Shaping an antibody Fv against a bacterial SCP orthologue domain

Our target was a bacterial SCP orthologue domain-containing protein from Actinomycetes, possibly just one domain of it. The site lay near the start of the chain, on helices and the loop between them.

The target sequence was: MARRRIDPGEGELALAAWQRGEATPAQVRTAVRYGLQTLADRAPGTSVEVRVPPAGVVQVIEGPRHTRGTPPNVVETNPDTFLALATGQTSWPDAVGSGAVTASGSRANLTGWLPLWP

The starting antibody Fv was: VH: EVQLVQSGAEVKKPGASVKVSCKASGYDIRYDGYHWVRQAPGQGLEWIGGILLLKDKIVYRRKFQGRVTMTADTSTSTVYMELSSLRSEDTAVYYCARSPGFFPINVWGQGTLVTVSS VL: DVQVTQSPSSLSASVGDRVTITCRSSQSLENEDGDNLLSWYLHKPGKAPQLLIYEASYRQSGVPDRFSGSGSGTDFTLTISSLQPEDFATYYCMQTKSDLRTFGQGTKVEIK

Residues are numbered sequentially along each chain, rather than by an antibody scheme. The heavy chain faced the target's helical Leu13, Ala16 and Arg20 and reached its loop at Glu22. The light chain covered the target's Thr24, in that loop, and the following helix from Pro25 to Arg33. Every structure and every shift in binding here came from a computer prediction, not a measurement. Each trial changed the best design so far, which I will call the reference.

1. Changing heavy isoleucine 105 to phenylalanine, in CDR-H3, decreased predicted affinity. The isoleucine had no steady contact with the target, and the variant could not be placed with confidence, so the contacts offered no explanation. The starting design remained the reference.

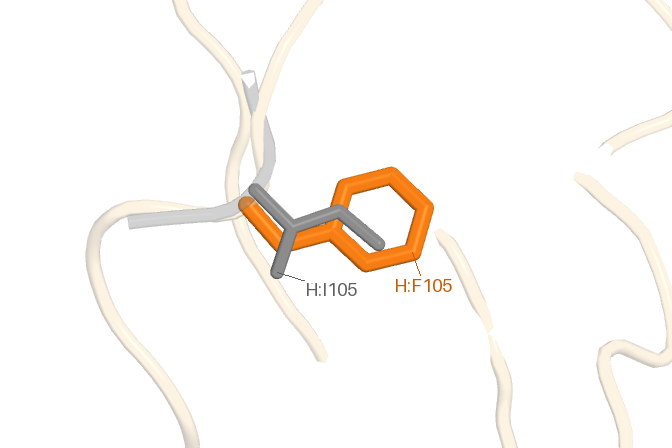
Heavy isoleucine 105 to phenylalanine, with the old side chain gray and the new one orange; target residues, blue when drawn, are out of range here. Only one of the repeated predictions is pictured each time, with dashes for its possible hydrogen bonds; some don't hold up in repeat predictions, and the text doesn't count them.

2. With heavy tyrosine 27 changed to arginine, in CDR-H1, predicted affinity decreased sharply. The tyrosine had rested against target Arg20 and hydrogen-bonded to it, whereas the variant had no reliable bound arrangement. Plausibly, another positive charge was unwelcome beside Arg20, which already had heavy Arg98 nearby. The tyrosine stayed.

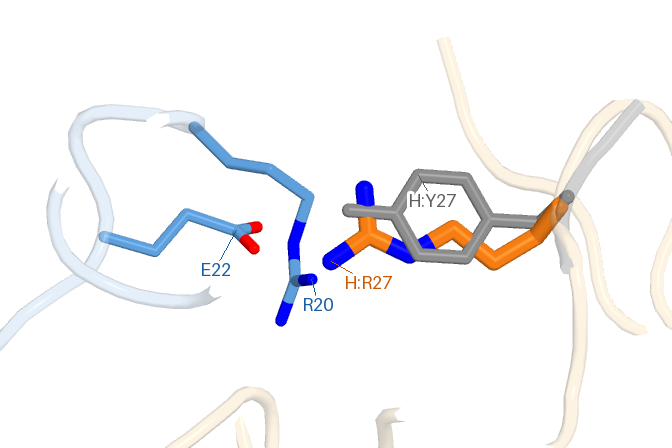
Heavy tyrosine 27 to arginine, overlaid on the reference pose, with target Arg20 and Glu22.

3. Heavy phenylalanine 103 to leucine, in CDR-H3, left predicted affinity about the same. The phenylalanine had used its backbone to hydrogen-bond to target Gln27, and the leucine leaned against that residue instead. The aromatic ring apparently offered nothing special, and the reference stood.

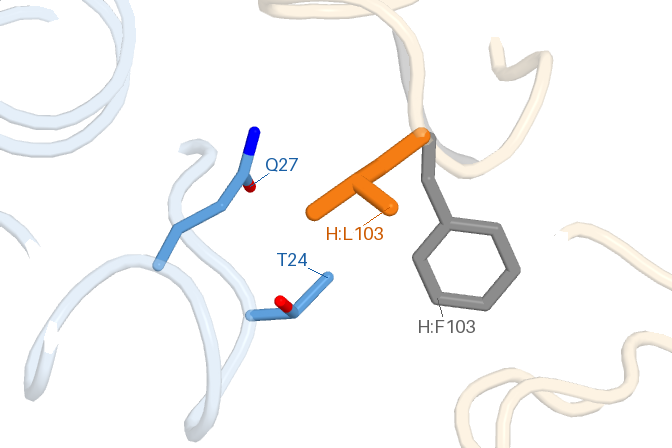
Heavy phenylalanine 103 to leucine, with target Thr24 and Gln27.

4. In the framework, light tyrosine 54 to arginine brought a large decrease in predicted affinity and was dropped. The ring had lain against target Thr24; with arginine, the modelled complex became uncertain. A flexible, charged side chain probably made a poor substitute for that flat surface.

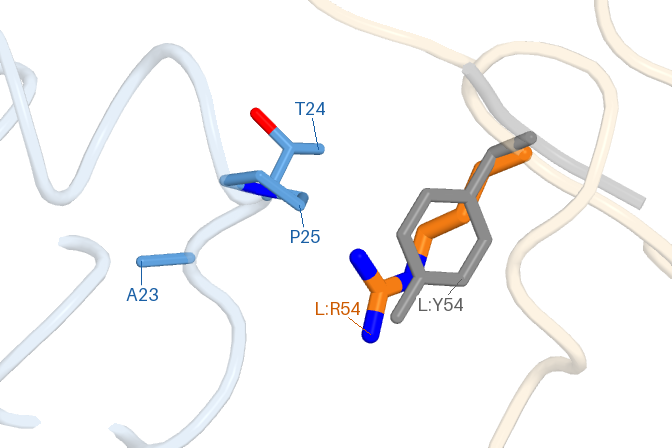
Light tyrosine 54 to arginine, with target Ala23, Thr24 and Pro25.

5. At the same position, light tyrosine 54 to leucine also decreased predicted affinity greatly. No trustworthy placement emerged to show what became of the contact with target Thr24. Since leucine is uncharged, the two trials together suggested that the tyrosine's shape mattered, and it was retained.

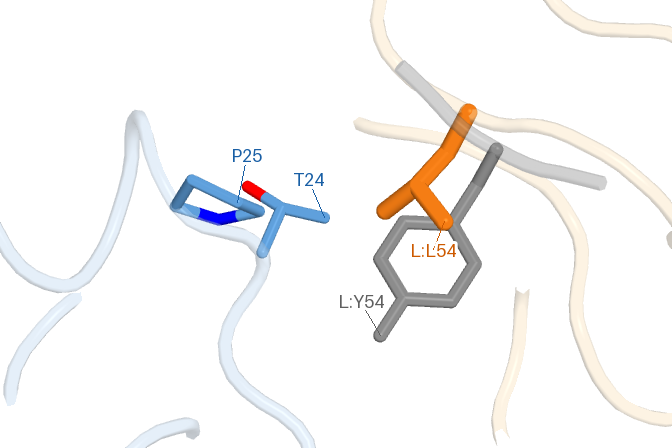
Light tyrosine 54 to leucine, with target Thr24 and Pro25.

6. When light aspartate 35 was changed to glutamine, in CDR-L1, predicted affinity decreased steeply. The aspartate had touched target Ala26 and formed a salt bridge with target Arg29. The variant's position was unresolved, but glutamine is longer and neutral, so it likely upset both fit and charge pairing. It was discarded.

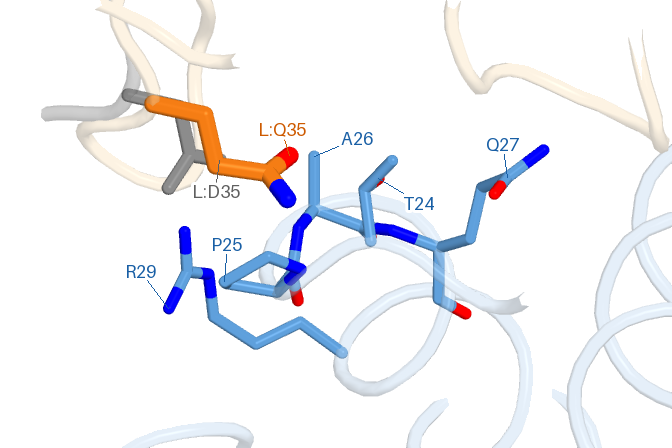
Light aspartate 35 to glutamine, overlaid on the reference pose, with target residues including Ala26 and Arg29.

7. Heavy leucine 52 to phenylalanine, in CDR-H2, decreased predicted affinity by a wide margin. The leucine had made a hydrophobic contact with target Leu13, and the variant found no convincing fit. Phenylalanine is hydrophobic too, so size or shape was the likelier problem. The starting design was still the reference.

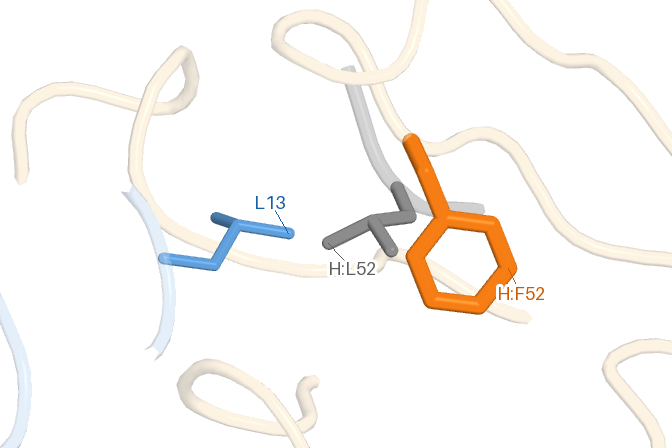
Heavy leucine 52 to phenylalanine, with target Leu13.

8. Changing heavy phenylalanine 103 to serine, in CDR-H3, increased predicted affinity greatly. The backbone hydrogen bond to target Gln27 disappeared, and the serine made no lasting contact itself. Elsewhere, however, heavy Asn106 gained a hydrogen bond to target Glu22. Perhaps a small polar residue let the loop settle in a way that neither phenylalanine nor leucine allowed. This variant became the reference.

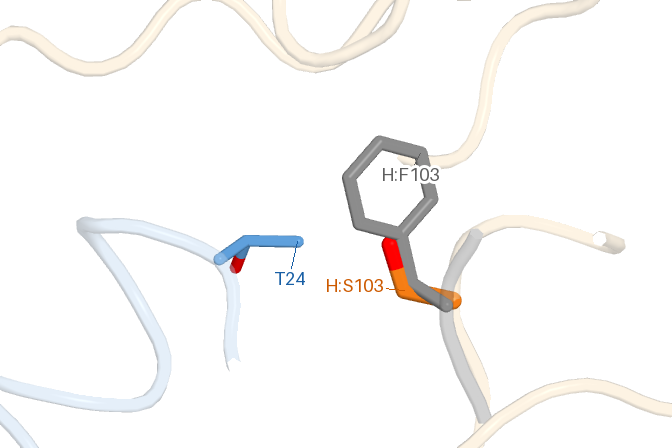
Heavy phenylalanine 103 to serine, with target Thr24.

9. Heavy leucine 54 to valine, in CDR-H2, produced a large decrease in predicted affinity and was not kept. Both side chains touched target Leu13, so the contacts alone did not explain it. The shorter valine, branched close to the backbone, may have fitted less snugly.

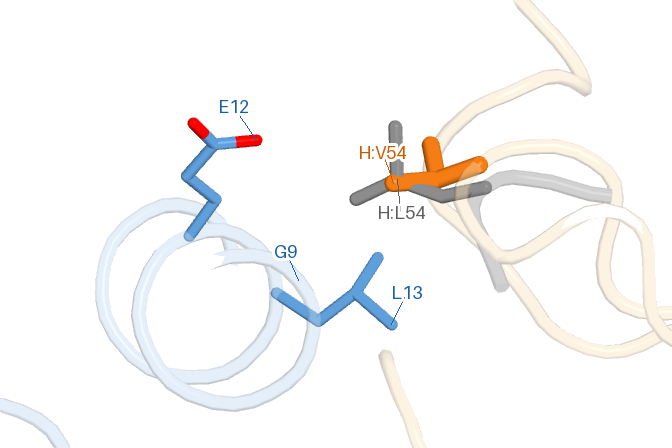
Heavy leucine 54 to valine, with target Gly9, Glu12 and Leu13.

10. After heavy tyrosine 31 was changed to asparagine, in CDR-H1, predicted affinity decreased strongly. In the reference, the ring spanned target Leu13 and Ala16, while asparagine reached only Ala16. Light Glu55 gained contact with target Ala26, but that apparently could not offset the lost hydrophobic cover. The tyrosine stayed.

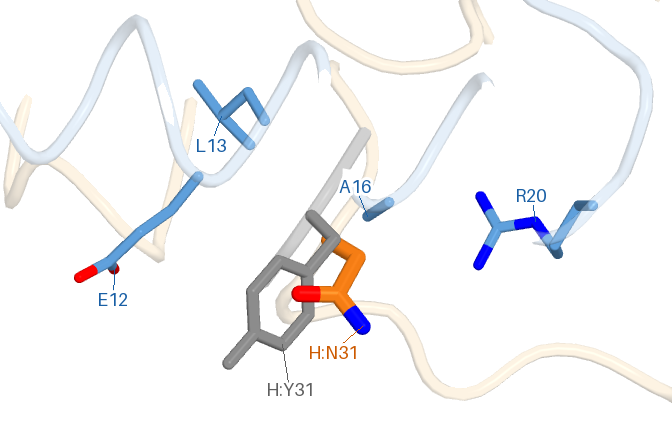
Heavy tyrosine 31 to asparagine, with target Glu12, Leu13, Ala16 and Arg20.

11. Heavy leucine 52 to phenylalanine came up again, now alongside heavy Ser103, and predicted affinity decreased. The ring kept the contact with target Leu13, but its surroundings shifted. Heavy Leu54 and Phe102 picked up contacts with target Glu12 and Glu10, respectively. Meanwhile, heavy Lys55 lost its salt bridge to target Asp7, heavy Asn106 lost its hydrogen bond to target Glu22, and heavy Asp32 came near that glutamate's like charge. The extra bulk seemed to buy packing at the expense of polar pairings, and the leucine remained.

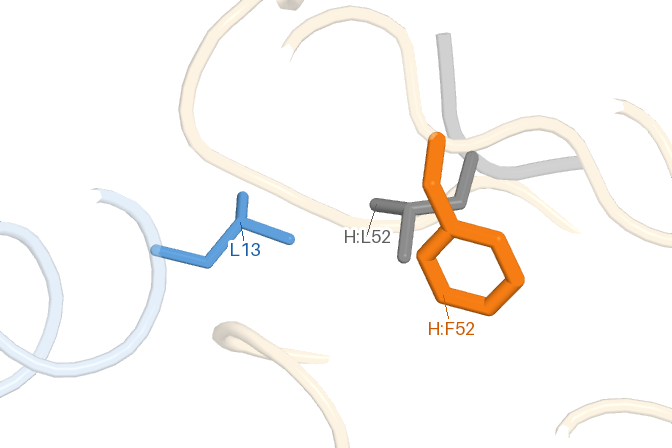
Heavy leucine 52 to phenylalanine, beside target Leu13.

12. Light aspartate 35 to glycine decreased predicted affinity sharply and was set aside. Glycine had no side chain to meet target Ala26 or pair with target Arg29, and no dependable complex was predicted. Both a longer and a smaller neutral residue had now fared badly, pointing to a need for the negative charge.

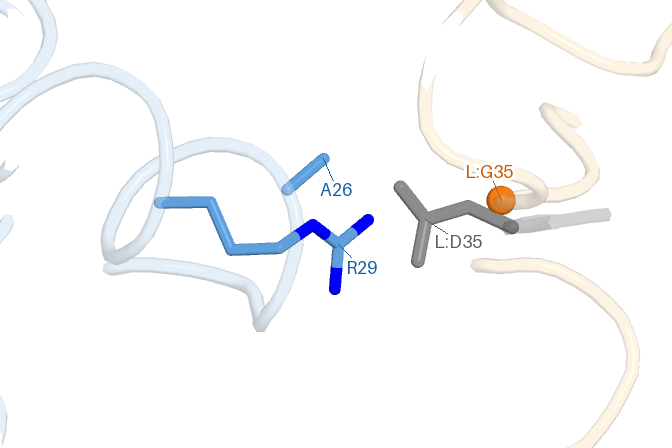
Light aspartate 35 to glycine, with target Ala26 and Arg29.

13. With light leucine 37 changed to phenylalanine, in CDR-L1, predicted affinity increased. The leucine had made no consistent contact, whereas the ring reached target Ala26. Alanine's small methyl group leaves room for a close approach, and the larger side chain probably filled a gap there. The change joined heavy Ser103 in the reference.

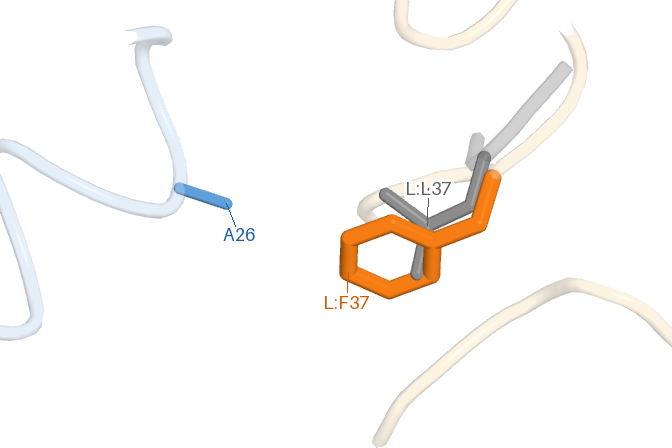
Light leucine 37 to phenylalanine, with target Ala26.

14. Heavy proline 100 to arginine, in CDR-H3, caused a large decrease in predicted affinity. The proline had nestled against target Glu22, its backbone hydrogen-bonded to target Gln27. You might expect arginine to pair with that glutamate, yet the variant could not be reliably positioned. The compact, rigid proline may have held the loop in shape, and it was retained.

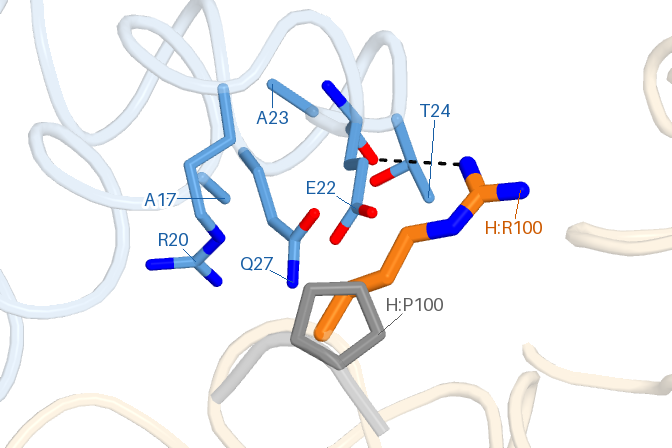
Heavy proline 100 to arginine, with target residues including Arg20, Glu22 and Gln27.

15. Changing heavy tyrosine 27 to valine left predicted affinity essentially unchanged, so the reference stood. Valine gave up both the hydrogen bond and the packing with target Arg20, at no evident cost. That supported the idea that arginine had suffered here for what it introduced, more than for the ring it replaced.

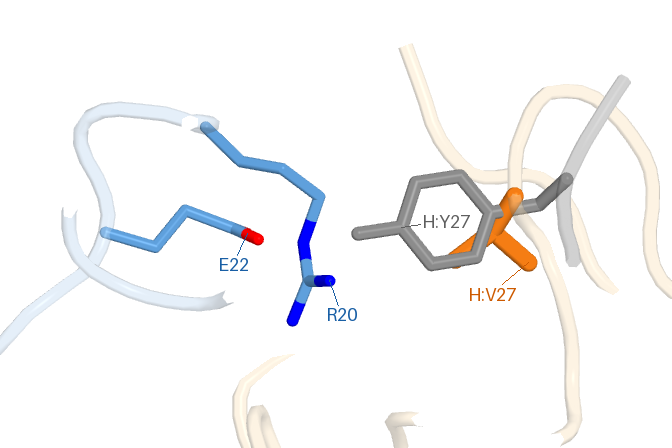
Heavy tyrosine 27 to valine, with target Arg20 and Glu22.

16. Heavy phenylalanine 102 to tryptophan, in CDR-H3, gave an increase in predicted affinity and was carried into the reference. Neither residue touched the target consistently, so the contacts left this gain unexplained. An effect on the loop's shape was one possibility.

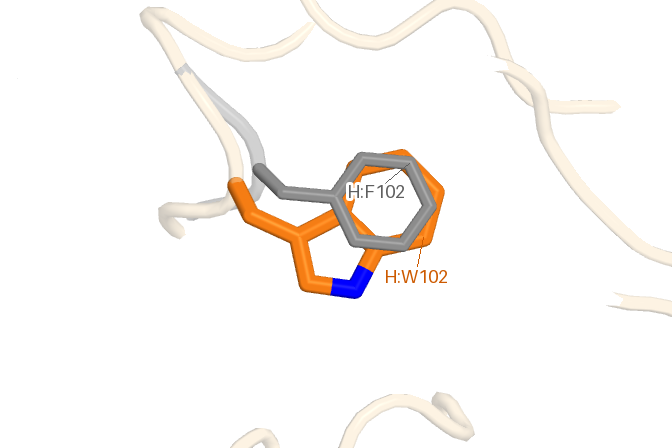
Heavy phenylalanine 102 to tryptophan, with no target residue near enough to draw.

17. When heavy tyrosine 27 was changed to proline, predicted affinity held about level, and the change was not adopted. In this reference the tyrosine simply rested against target Arg20, and the proline only grazed it. Again, the ring appeared dispensable.

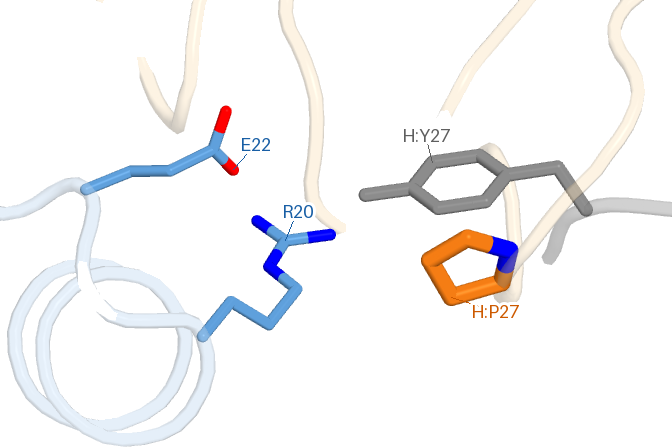
Heavy tyrosine 27 to proline, with target Arg20 and Glu22.

The best design was the one from trial 16. It combined heavy phenylalanine 103 to serine, light leucine 37 to phenylalanine and heavy phenylalanine 102 to tryptophan. Its predicted affinity was far above that of the start, and its interface was modelled with confidence.

Its sequence was: VH: EVQLVQSGAEVKKPGASVKVSCKASGYDIRYDGYHWVRQAPGQGLEWIGGILLLKDKIVYRRKFQGRVTMTADTSTSTVYMELSSLRSEDTAVYYCARSPGWSPINVWGQGTLVTVSS VL: DVQVTQSPSSLSASVGDRVTITCRSSQSLENEDGDNFLSWYLHKPGKAPQLLIYEASYRQSGVPDRFSGSGSGTDFTLTISSLQPEDFATYYCMQTKSDLRTFGQGTKVEIK

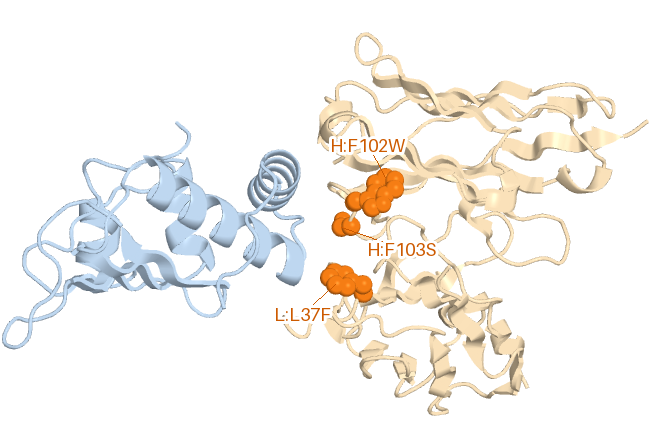
The whole final complex, with the target pale blue, the binder pale orange and the side chains that differ from the start as orange spheres.

So what did this target want from a binder? Around target Leu13 and Ala16, the predictions favored closely fitted hydrophobic cover from heavy Tyr31, Leu52 and Leu54. At target Thr24 and Ala26, they favored aromatic rings, light Tyr54 and Phe37, and opposite target Arg29 an acid, light Asp35. In CDR-H3, they favored a rigid heavy Pro100, a large Trp102 and a small, polar Ser103, the last two apparently acting indirectly.

Other modelled pairings were never tested directly. Heavy Asp32 met target Arg20, heavy Lys55 met target Asp7 and Glu10, and heavy Arg98 and Asn106 met target Glu22. Light Asp33 paired with target Arg33, and light Glu55 hydrogen-bonded to target Thr24 and the backbone of Ala26.

Heavy position 27 tolerated the neutral replacements tried. The predictions argued against arginine there, at heavy 100 or at light 54, against resizing the side chains around target Leu13, and against giving up the ring at light 54 or the charge at light 35.